Antibody design against an NtrC family response regulator

The site on this DNA-binding NtrC family response regulator from Alphaproteobacteria posed a mixed chemical problem. Exposed hydrophobic side chains shared a helix with acidic ones, so an antibody Fv had to cover a greasy surface beside charges that are costly to take out of water.

Target sequence: MMIDGKRILVVEDEFIVAAMLCDTLEDNGAVPLGPVGRVAEGLTVIAQGGIDAAVLDWNLAGEPGTPLAEALAERGIPFVIATGYGSVEAPFADRPILGKPYISANLIEKLSALF

Starting Fv: VH: EVQLVESGGGLVQPGGSLRLSCAASGFTLSSYFLNWVRQAPGKGLEWVGEIMSGKRGGTTHYAESVKGRFTISRDDSKNSLYLQMNSLKTEDTAVYYCARSSFTRDGGIFSYTFENPWGQGTTVTVSS VL: DIVMTQTPLSLSVTPGQPASISCKSSQSLDNLLLGSALNWVLQKPGQSPQRLIYEVSNRDSGVPDRFSGSGSGTDFTLKISRVEAEDVGVYYCMQLFNGTTFGQGTKLEIK

Co-folded model of the target and the binder:
């Protein structure tokens, strides 16, 4: 698998969804980091380093995902944006987007394309 | 056959403590998230909290009404779930049920659900 | 917390007649990986709760096909096409996305 052994940060404020994402990544040989559900926690984990890619929920309990996307981009860490609303503002509108509805295969495909 | 059996309920005074147990049989507890749900006399169901599987670090989440007072733990080697209740209040009077929950994957579609059966419940009465 | 609001809170039905229970959530239950994580739970008199329908519309094993669930977003419905005496009890909707919360319950009685 293209994501085998990759350390992937999961940013998701719904803790059951976050657990599901982590299980999906592990089932495909990746190493989930976090998960984190808040922007401040995410920035802390990003600053620690060791991240190969991220799955970023665009709306974290009403906070925009923009500060996390900026931190990831600044460090050259590729990421996929997950959103229920289908649009992401510039400058991140060109990132791979997982729109609803999607299945685990769609997530893995988008993440694999980052490598 | 799958079974969940709660125990440890009883009469306790306000400010007291009580520990509930849920003994599981017929399935591997470690694969499941575990939940406590309560029902006050004549009232509806209220979720108390959950503990995630050991794979997910055994992380706990609580309803606001019990946060700071109740602690959920699991011992997968004993196939058991626990609820430690401290600083009990009269509004904690209820039947307490345990229930398991899990992810299901079917054709690449995920679901998260509570599974049958639930336990039969254990009664906690907080009264002076 | 996501608030789940059921209507009606009580329902008295002649055997053989239909029944319908509405459940509304304070925020959308749709998510990125799957549809709504909305369940229907039945508590018969003197019994523990039991899951009746999971993920909006999937009947649990042994649940008669006269029970059906539907809805999306914030609006969900449980229907019983022909109520029978064994259907008496309290019906709860519940969400599992952000903590777990239940509706107030709808008591179904036979008149």
């Amino acid at each position: 698998m293209m994501i085998d052994g990759k350390r992937i940060l999961v940013v998701e404020d719904e803790f059951i969804v976050a657990a599901m994402l982590c299980d999906t990544l592990e089932d495909n040989g990746a190493v989930p980091l976090g998960p984190v559900g808040r922007v401040a926690e995410g920035l802390t984990v990003i600053a620690q380093g060791g991240i190969d890619a991220a799955v970023l929920d665009w709306n974290l309990a009403g906070e925009p995902g923009t500060p996390l996307a900026e931190a990831l981009a600044e460090r050259g860490i590729p990421f996929v944006i997950a959103t229920g609303y289908g649009s992401v503002e510039a400058p991140f509108a060109d990132r791979p987007i997982l729109g609803k509805p999607y299945i685990s295969a769609n997530l893995i495909e988008k993440l694999s394309a980052l490598f | 056959e799958v079974q969940l059996v709660e125990s440890g309920g009883g009469l306790v005074q306000p400010g007291g403590s009580l520990r509930l147990s849920c003994a599981a049989s017929g399935f591997t507890l470690s694969s499941y998230f575990l939940n406590w749900v309560r029902q006050a006399p004549g009232k509806g169901l209220e979720w108390v909290g959950e503990i995630m599987s050991g794979k997910r670090g055994g992380t706990t989440h609580y309803a606001e009404s019990v946060k700071g007072r109740f602690t959920i733990s699991r011992d997968d080697s004993k196939n058991s779930l626990y609820l430690q209740m401290n600083s009990l209040k009269t509004e904690d009077t209820a039947v307490y049920y345990c229930a398991r929950s899990s992810f299901t994957r079917d054709g690449g579609i995920f679901s998260y659900t509570f599974e049958n059966p639930w336990g039969q419940g254990t009664t906690v009465t907080v009264s002076s | 917390d996501i608030v789940m609001t059921q209507t009606p809170l009580s329902l008295s039905v002649t055997p053989g007649q239909p029944a319908s229970i509405s459940c509304k959530s304070s925020q959308s239950l749709d998510n990125l990986l799957l549809g709504s994580a909305l369940n229907w739970v039945l508590q018969k008199p003197g019994q523990s709760p039991q899951r009746l329908i999971y993920e909006v519309s999937n009947r649990d094993s042994g649940v008669p096909d006269r029970f059906s669930g539907s809805g999306s977003g914030t609006d969900f419905t449980l229907k019983i096409s022909r109520v029978e005496a064994e259907d008496v009890g309290v019906y709860y909707c519940m969400q599992l996305f952000n903590g777990t919360t239940f509706g107030q319950g709808t008591k179904l009685e036979i008149k």

All structures and binding outcomes here were computed, and none was measured. Binder residues carry HC (heavy chain) or LC (light chain) and are numbered sequentially along each chain; unprefixed residues belong to the target.

The starting Fv covered F15, I16, A19 and M20 largely with nonpolar side chains, while HC K55, HC R56 and HC R105 paired with the acids D23, E26 and D27. Each mutant was compared with the reference, the best design up to that point.

1. If HC R56Y was made, the Fv was predicted to bind about equally well. This CDR-H2 arginine had formed salt bridges with D23 and E26. In a shifted pose, tyrosine kept the contacts with A19 and C22, reached P35 and hydrogen-bonded to D23. The new packing may have offset the lost charge pairing. The starting Fv remained the reference.

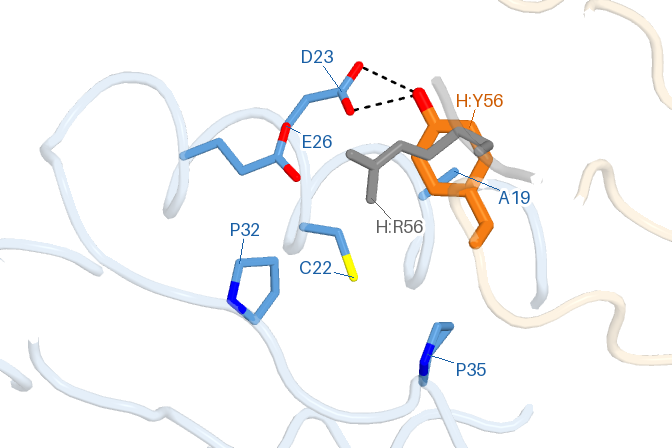
HC R56Y near A19, C22, D23, E26 and P35, with the old side chain gray, the new one orange and target residues blue. Here and below, any dashes link polar atoms that lie close in one sampled model; the description keeps to bonds found in a majority of the models.

2. As a result of LC N98K, predicted affinity was gained. In CDR-L3, a backbone hydrogen bond to E14 gave way to a lysine that lay against that glutamate and formed a salt bridge with it. Charge complementarity probably helped, as may a new backbone hydrogen bond from HC G108 to S104. This mutant became the reference.

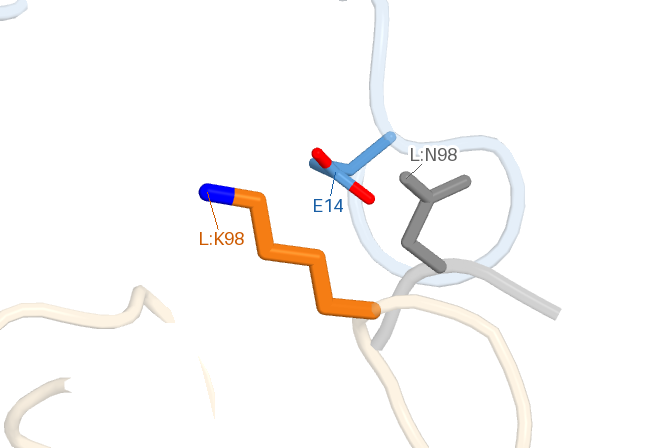
LC N98K beside E14.

3. The modelled effect of HC R56L + HC R105K + LC F97I on binding was detrimental. HC L56 touched A19, C22 and D23 but could not replace the arginine's salt bridges. HC K105 still paired with D27, while LC I97 lost the phenylalanine's contact with V17. These losses apparently outweighed new salt bridges from HC K55 to D23 and D27, and the set was dropped.

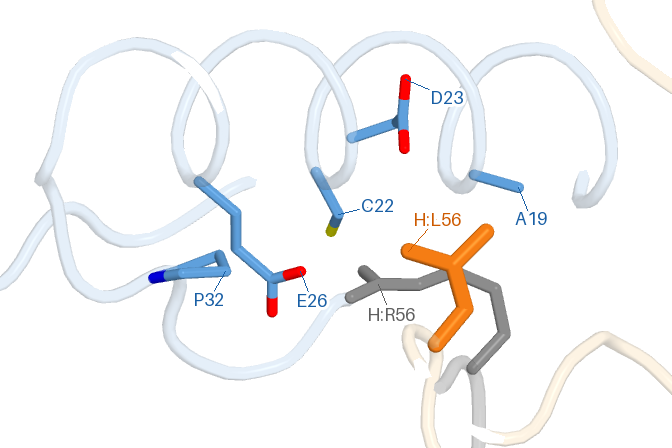
HC R56L near A19, C22, D23 and E26.

4. When it came to LC F97Y, predicted binding stayed about where it was. The ring still rested against V17 and now also met E14, but the added hydroxyl found no hydrogen-bond partner on the target. The reference was unchanged.

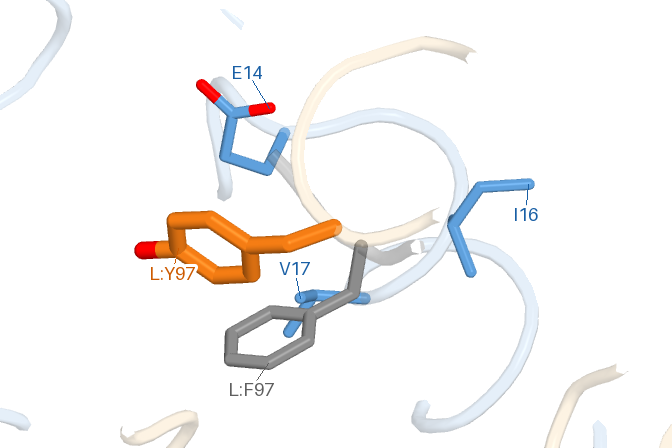
LC F97Y with E14, I16 and V17.

5. If HC F110W + LC L32P + LC F97L was introduced, the Fv was expected to bind far better. In CDR-H3, HC W110 gave up T24, stayed against M20 and D23, and added a hydrogen bond to D23. An indole offers both a broad nonpolar face and an NH donor, which plausibly suited this boundary. LC P32 settled against P101, which leucine had only grazed, whereas LC L97 let go of V17. The pose also shifted, and no single replacement could be credited. All three entered the reference.

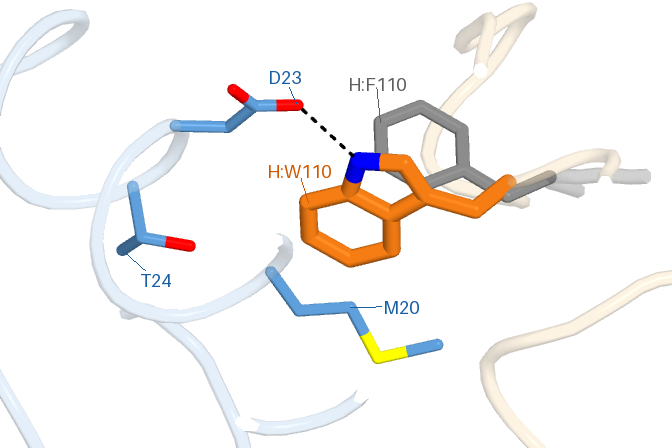
HC F110W with M20, D23 and T24, the old binder laid onto the new pose.

6. As a result of HC R105K + LC L33F + LC L97H, much predicted affinity was lost. HC K105 preserved the salt bridge with D27, and LC F33 extended the leucine's M20 contact to Y102 and I103. LC H97 had no stable partner, where leucine had brushed I16, and LC P32 left P101. These modest changes did not readily explain so large a loss. The set was discarded.

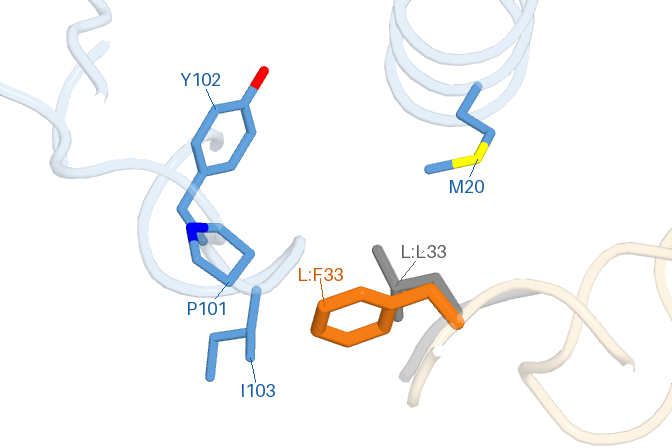
LC L33F among M20, P101, Y102 and I103.

7. The computed effect of HC R56Y, made again on the current reference, was favorable. Tyrosine again traded salt bridges with D23 and E26 for a hydrogen bond to D23, and lay across A19 and C22. This time HC K55 picked up a salt bridge with D23, and HC W47 and HC Y112 closed on F15. The contrast with mutant 1 suggested that the tyrosine's value depended on the replacements adopted in between. It was carried forward.

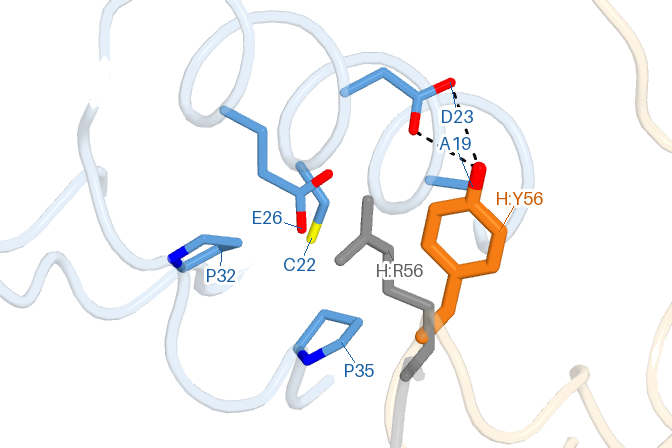
HC R56Y beside A19, C22, D23 and E26.

8. When it came to HC M52H + HC T59F + LC L97N, modelled binding got much worse. HC H52 kept F15 but lost the methionine's contact with A19. HC F59 reached F15, V36 and G37, where threonine had skimmed P35, and LC N97 lost the leucine's faint contacts. The pose moved, separating HC W47 and HC E50 from F15 and HC K55 from D23. Added bulk or polarity near F15 may have been responsible. The reference stood.

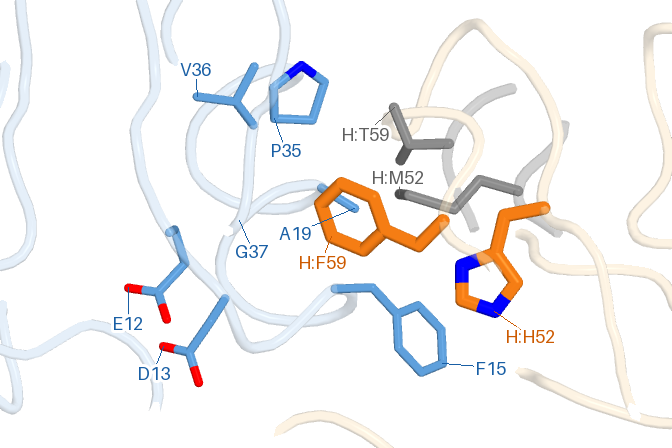
HC T59F + HC M52H around F15, A19, P35, V36 and G37.

9. If HC Y112R + LC L33G + LC K98I was made, the Fv was predicted to bind far worse. HC R112 retained I16 but lost F15, and LC G33 gave up nearly all the leucine's contact with M20 and I103. LC I98 still touched E14, without a complementary charge. Thinner coverage of the hydrophobic patch was a likely cause, and none of these replacements was kept.

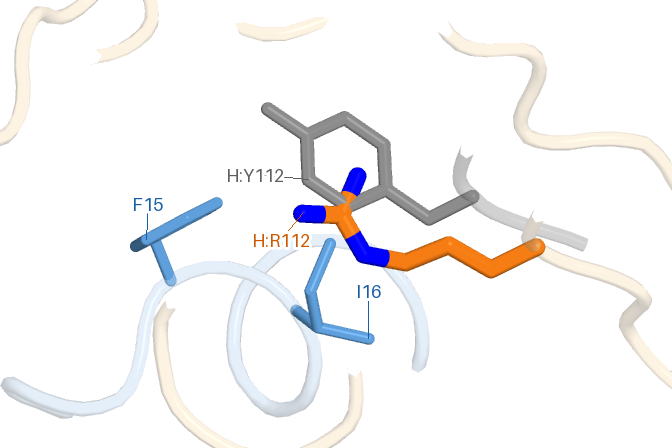
HC Y112R beside F15 and I16.

10. As a result of HC Y56F + HC R105N + HC Y112F, computed affinity fell sharply. HC F56 lacked the hydroxyl that had bonded to D23, HC N105 lost the salt bridge with D27, and HC F112 held I16 but not F15. The pose shifted as well. The polar contacts probably mattered, although their contributions were not separated. The reference was retained.

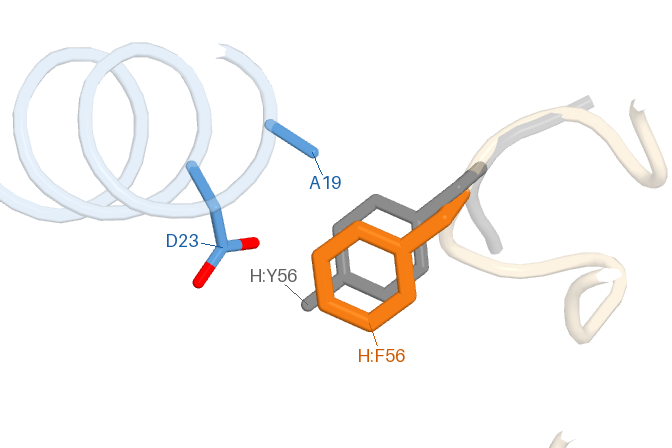
HC Y56F with A19 and D23, the old binder superimposed on the new pose.

11. The predicted effect of HC K55H + HC T59I + HC F103M on binding was detrimental. HC H55 exchanged the salt bridge with D23 for a hydrogen bond to E26, and HC I59 sat more firmly against P35. HC M103 met I16, A19 and M20, as phenylalanine had. The cost may have come from the missing charge, the missing ring or the departure of HC W47 from F15. This mutant was set aside.

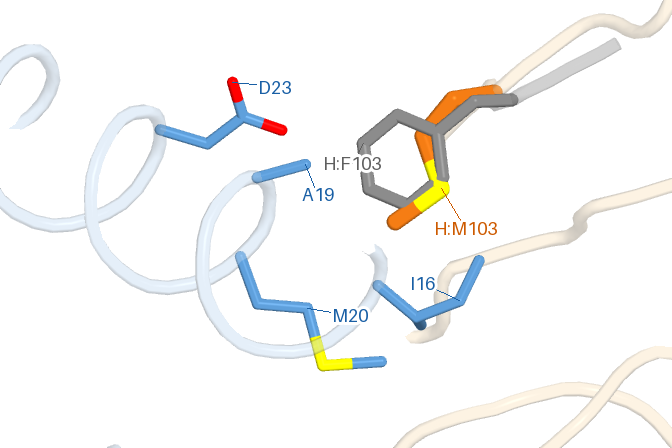
HC F103M near I16, A19, M20 and D23.

12. When it came to HC F103R, expected binding got far worse. Arginine kept M20 and formed a salt bridge with D23, but abandoned I16 and A19. In the altered pose, HC F33 and HC W47 also lost F15. The new ion pair apparently could not repay the lost hydrophobic packing, and phenylalanine stayed.

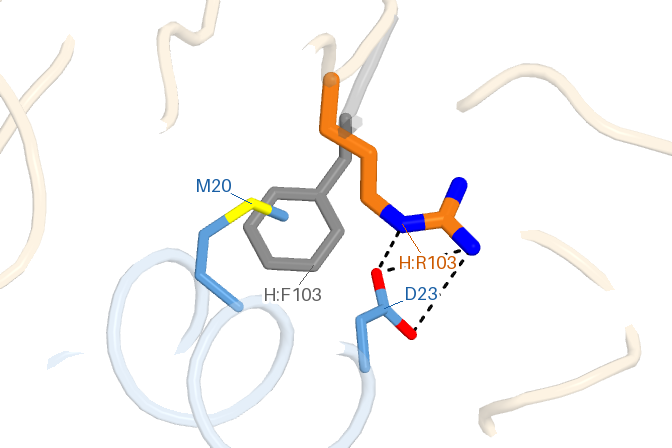
HC F103R with M20 and D23, the old binder overlaid on the new pose.

13. If HC F103D was made, the Fv was predicted to bind much more weakly. Aspartate surrendered the contacts with I16, A19 and M20 and put a negative charge near D23. The pose changed, and HC W110 lost its hydrogen bond to D23. Repulsion may have contributed, but since either charge fared badly here, loss of nonpolar surface was the likelier shared cause. The reference held.

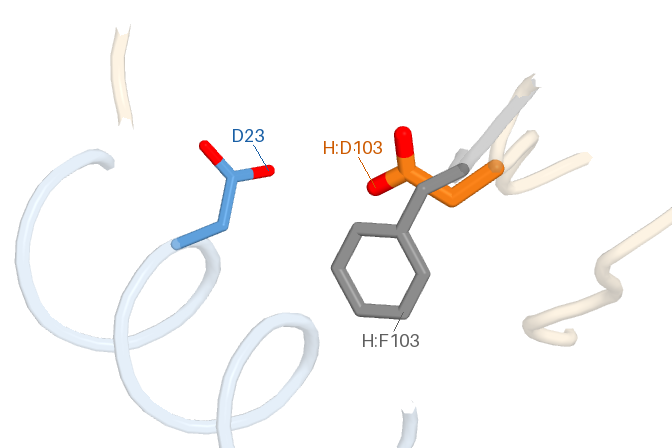
HC F103D near D23, the old binder laid onto the new pose.

14. As a result of LC S36T, predicted affinity was essentially neither gained nor lost. Neither serine nor threonine at this CDR-L1 position made lasting contact with the target, so the extra methyl group probably had little to act on. It was not adopted.

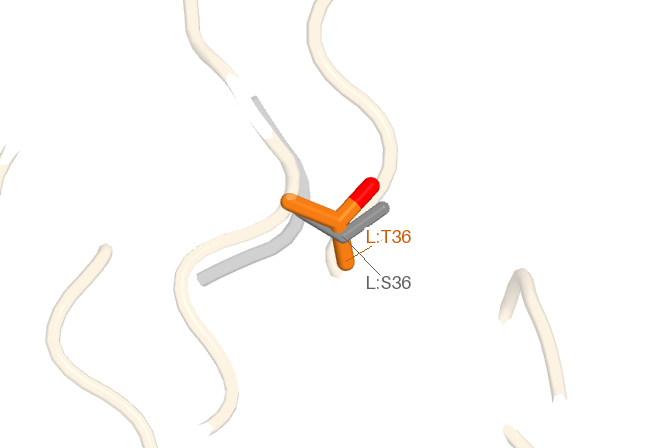
LC S36T, with no target residue close enough to draw.

The best design overall was mutant 7, which carried HC R56Y + HC F110W + LC L32P + LC F97L + LC N98K. It was predicted to bind far better than the starting Fv, and its interface was modelled with confidence.

Final Fv: VH: EVQLVESGGGLVQPGGSLRLSCAASGFTLSSYFLNWVRQAPGKGLEWVGEIMSGKYGGTTHYAESVKGRFTISRDDSKNSLYLQMNSLKTEDTAVYYCARSSFTRDGGIWSYTFENPWGQGTTVTVSS VL: DIVMTQTPLSLSVTPGQPASISCKSSQSLDNPLLGSALNWVLQKPGQSPQRLIYEVSNRDSGVPDRFSGSGSGTDFTLKISRVEAEDVGVYYCMQLLKGTTFGQGTKLEIK

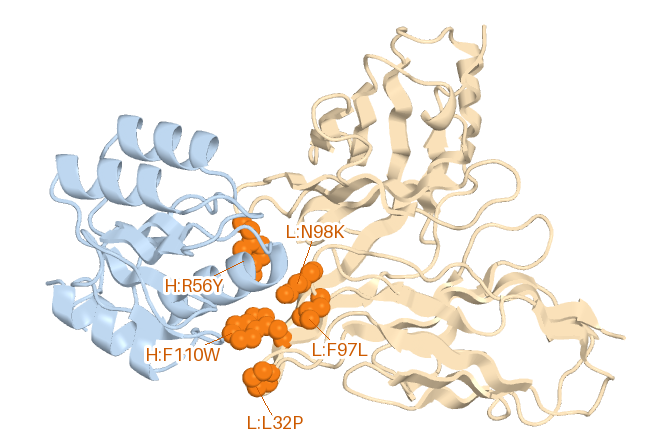
The final complex, with the target pale blue, the binder pale orange and side chains that differ from the start as orange spheres.

The predictions favored a nonpolar center: phenylalanine at HC 103 over I16, A19 and M20, with HC F33, HC W47, HC M52 and HC Y112 around F15, and LC L33 against M20 and I103. At the acidic edge, they favored aromatic hydrogen-bond donors, HC Y56 and HC W110, beside D23. Positive side chains completed that edge, with HC K55 at D23, HC R105 at D27 and LC K98 at E14, although the last made no salt bridge in the final model. Several of these preferences rested on grouped replacements and remained tentative. The clearest thing to avoid was a charge of either sign at HC 103. The predictions also disfavored combinations that disturbed the packing around F15 or removed the polar partners of D23 and D27, even when new contacts formed elsewhere.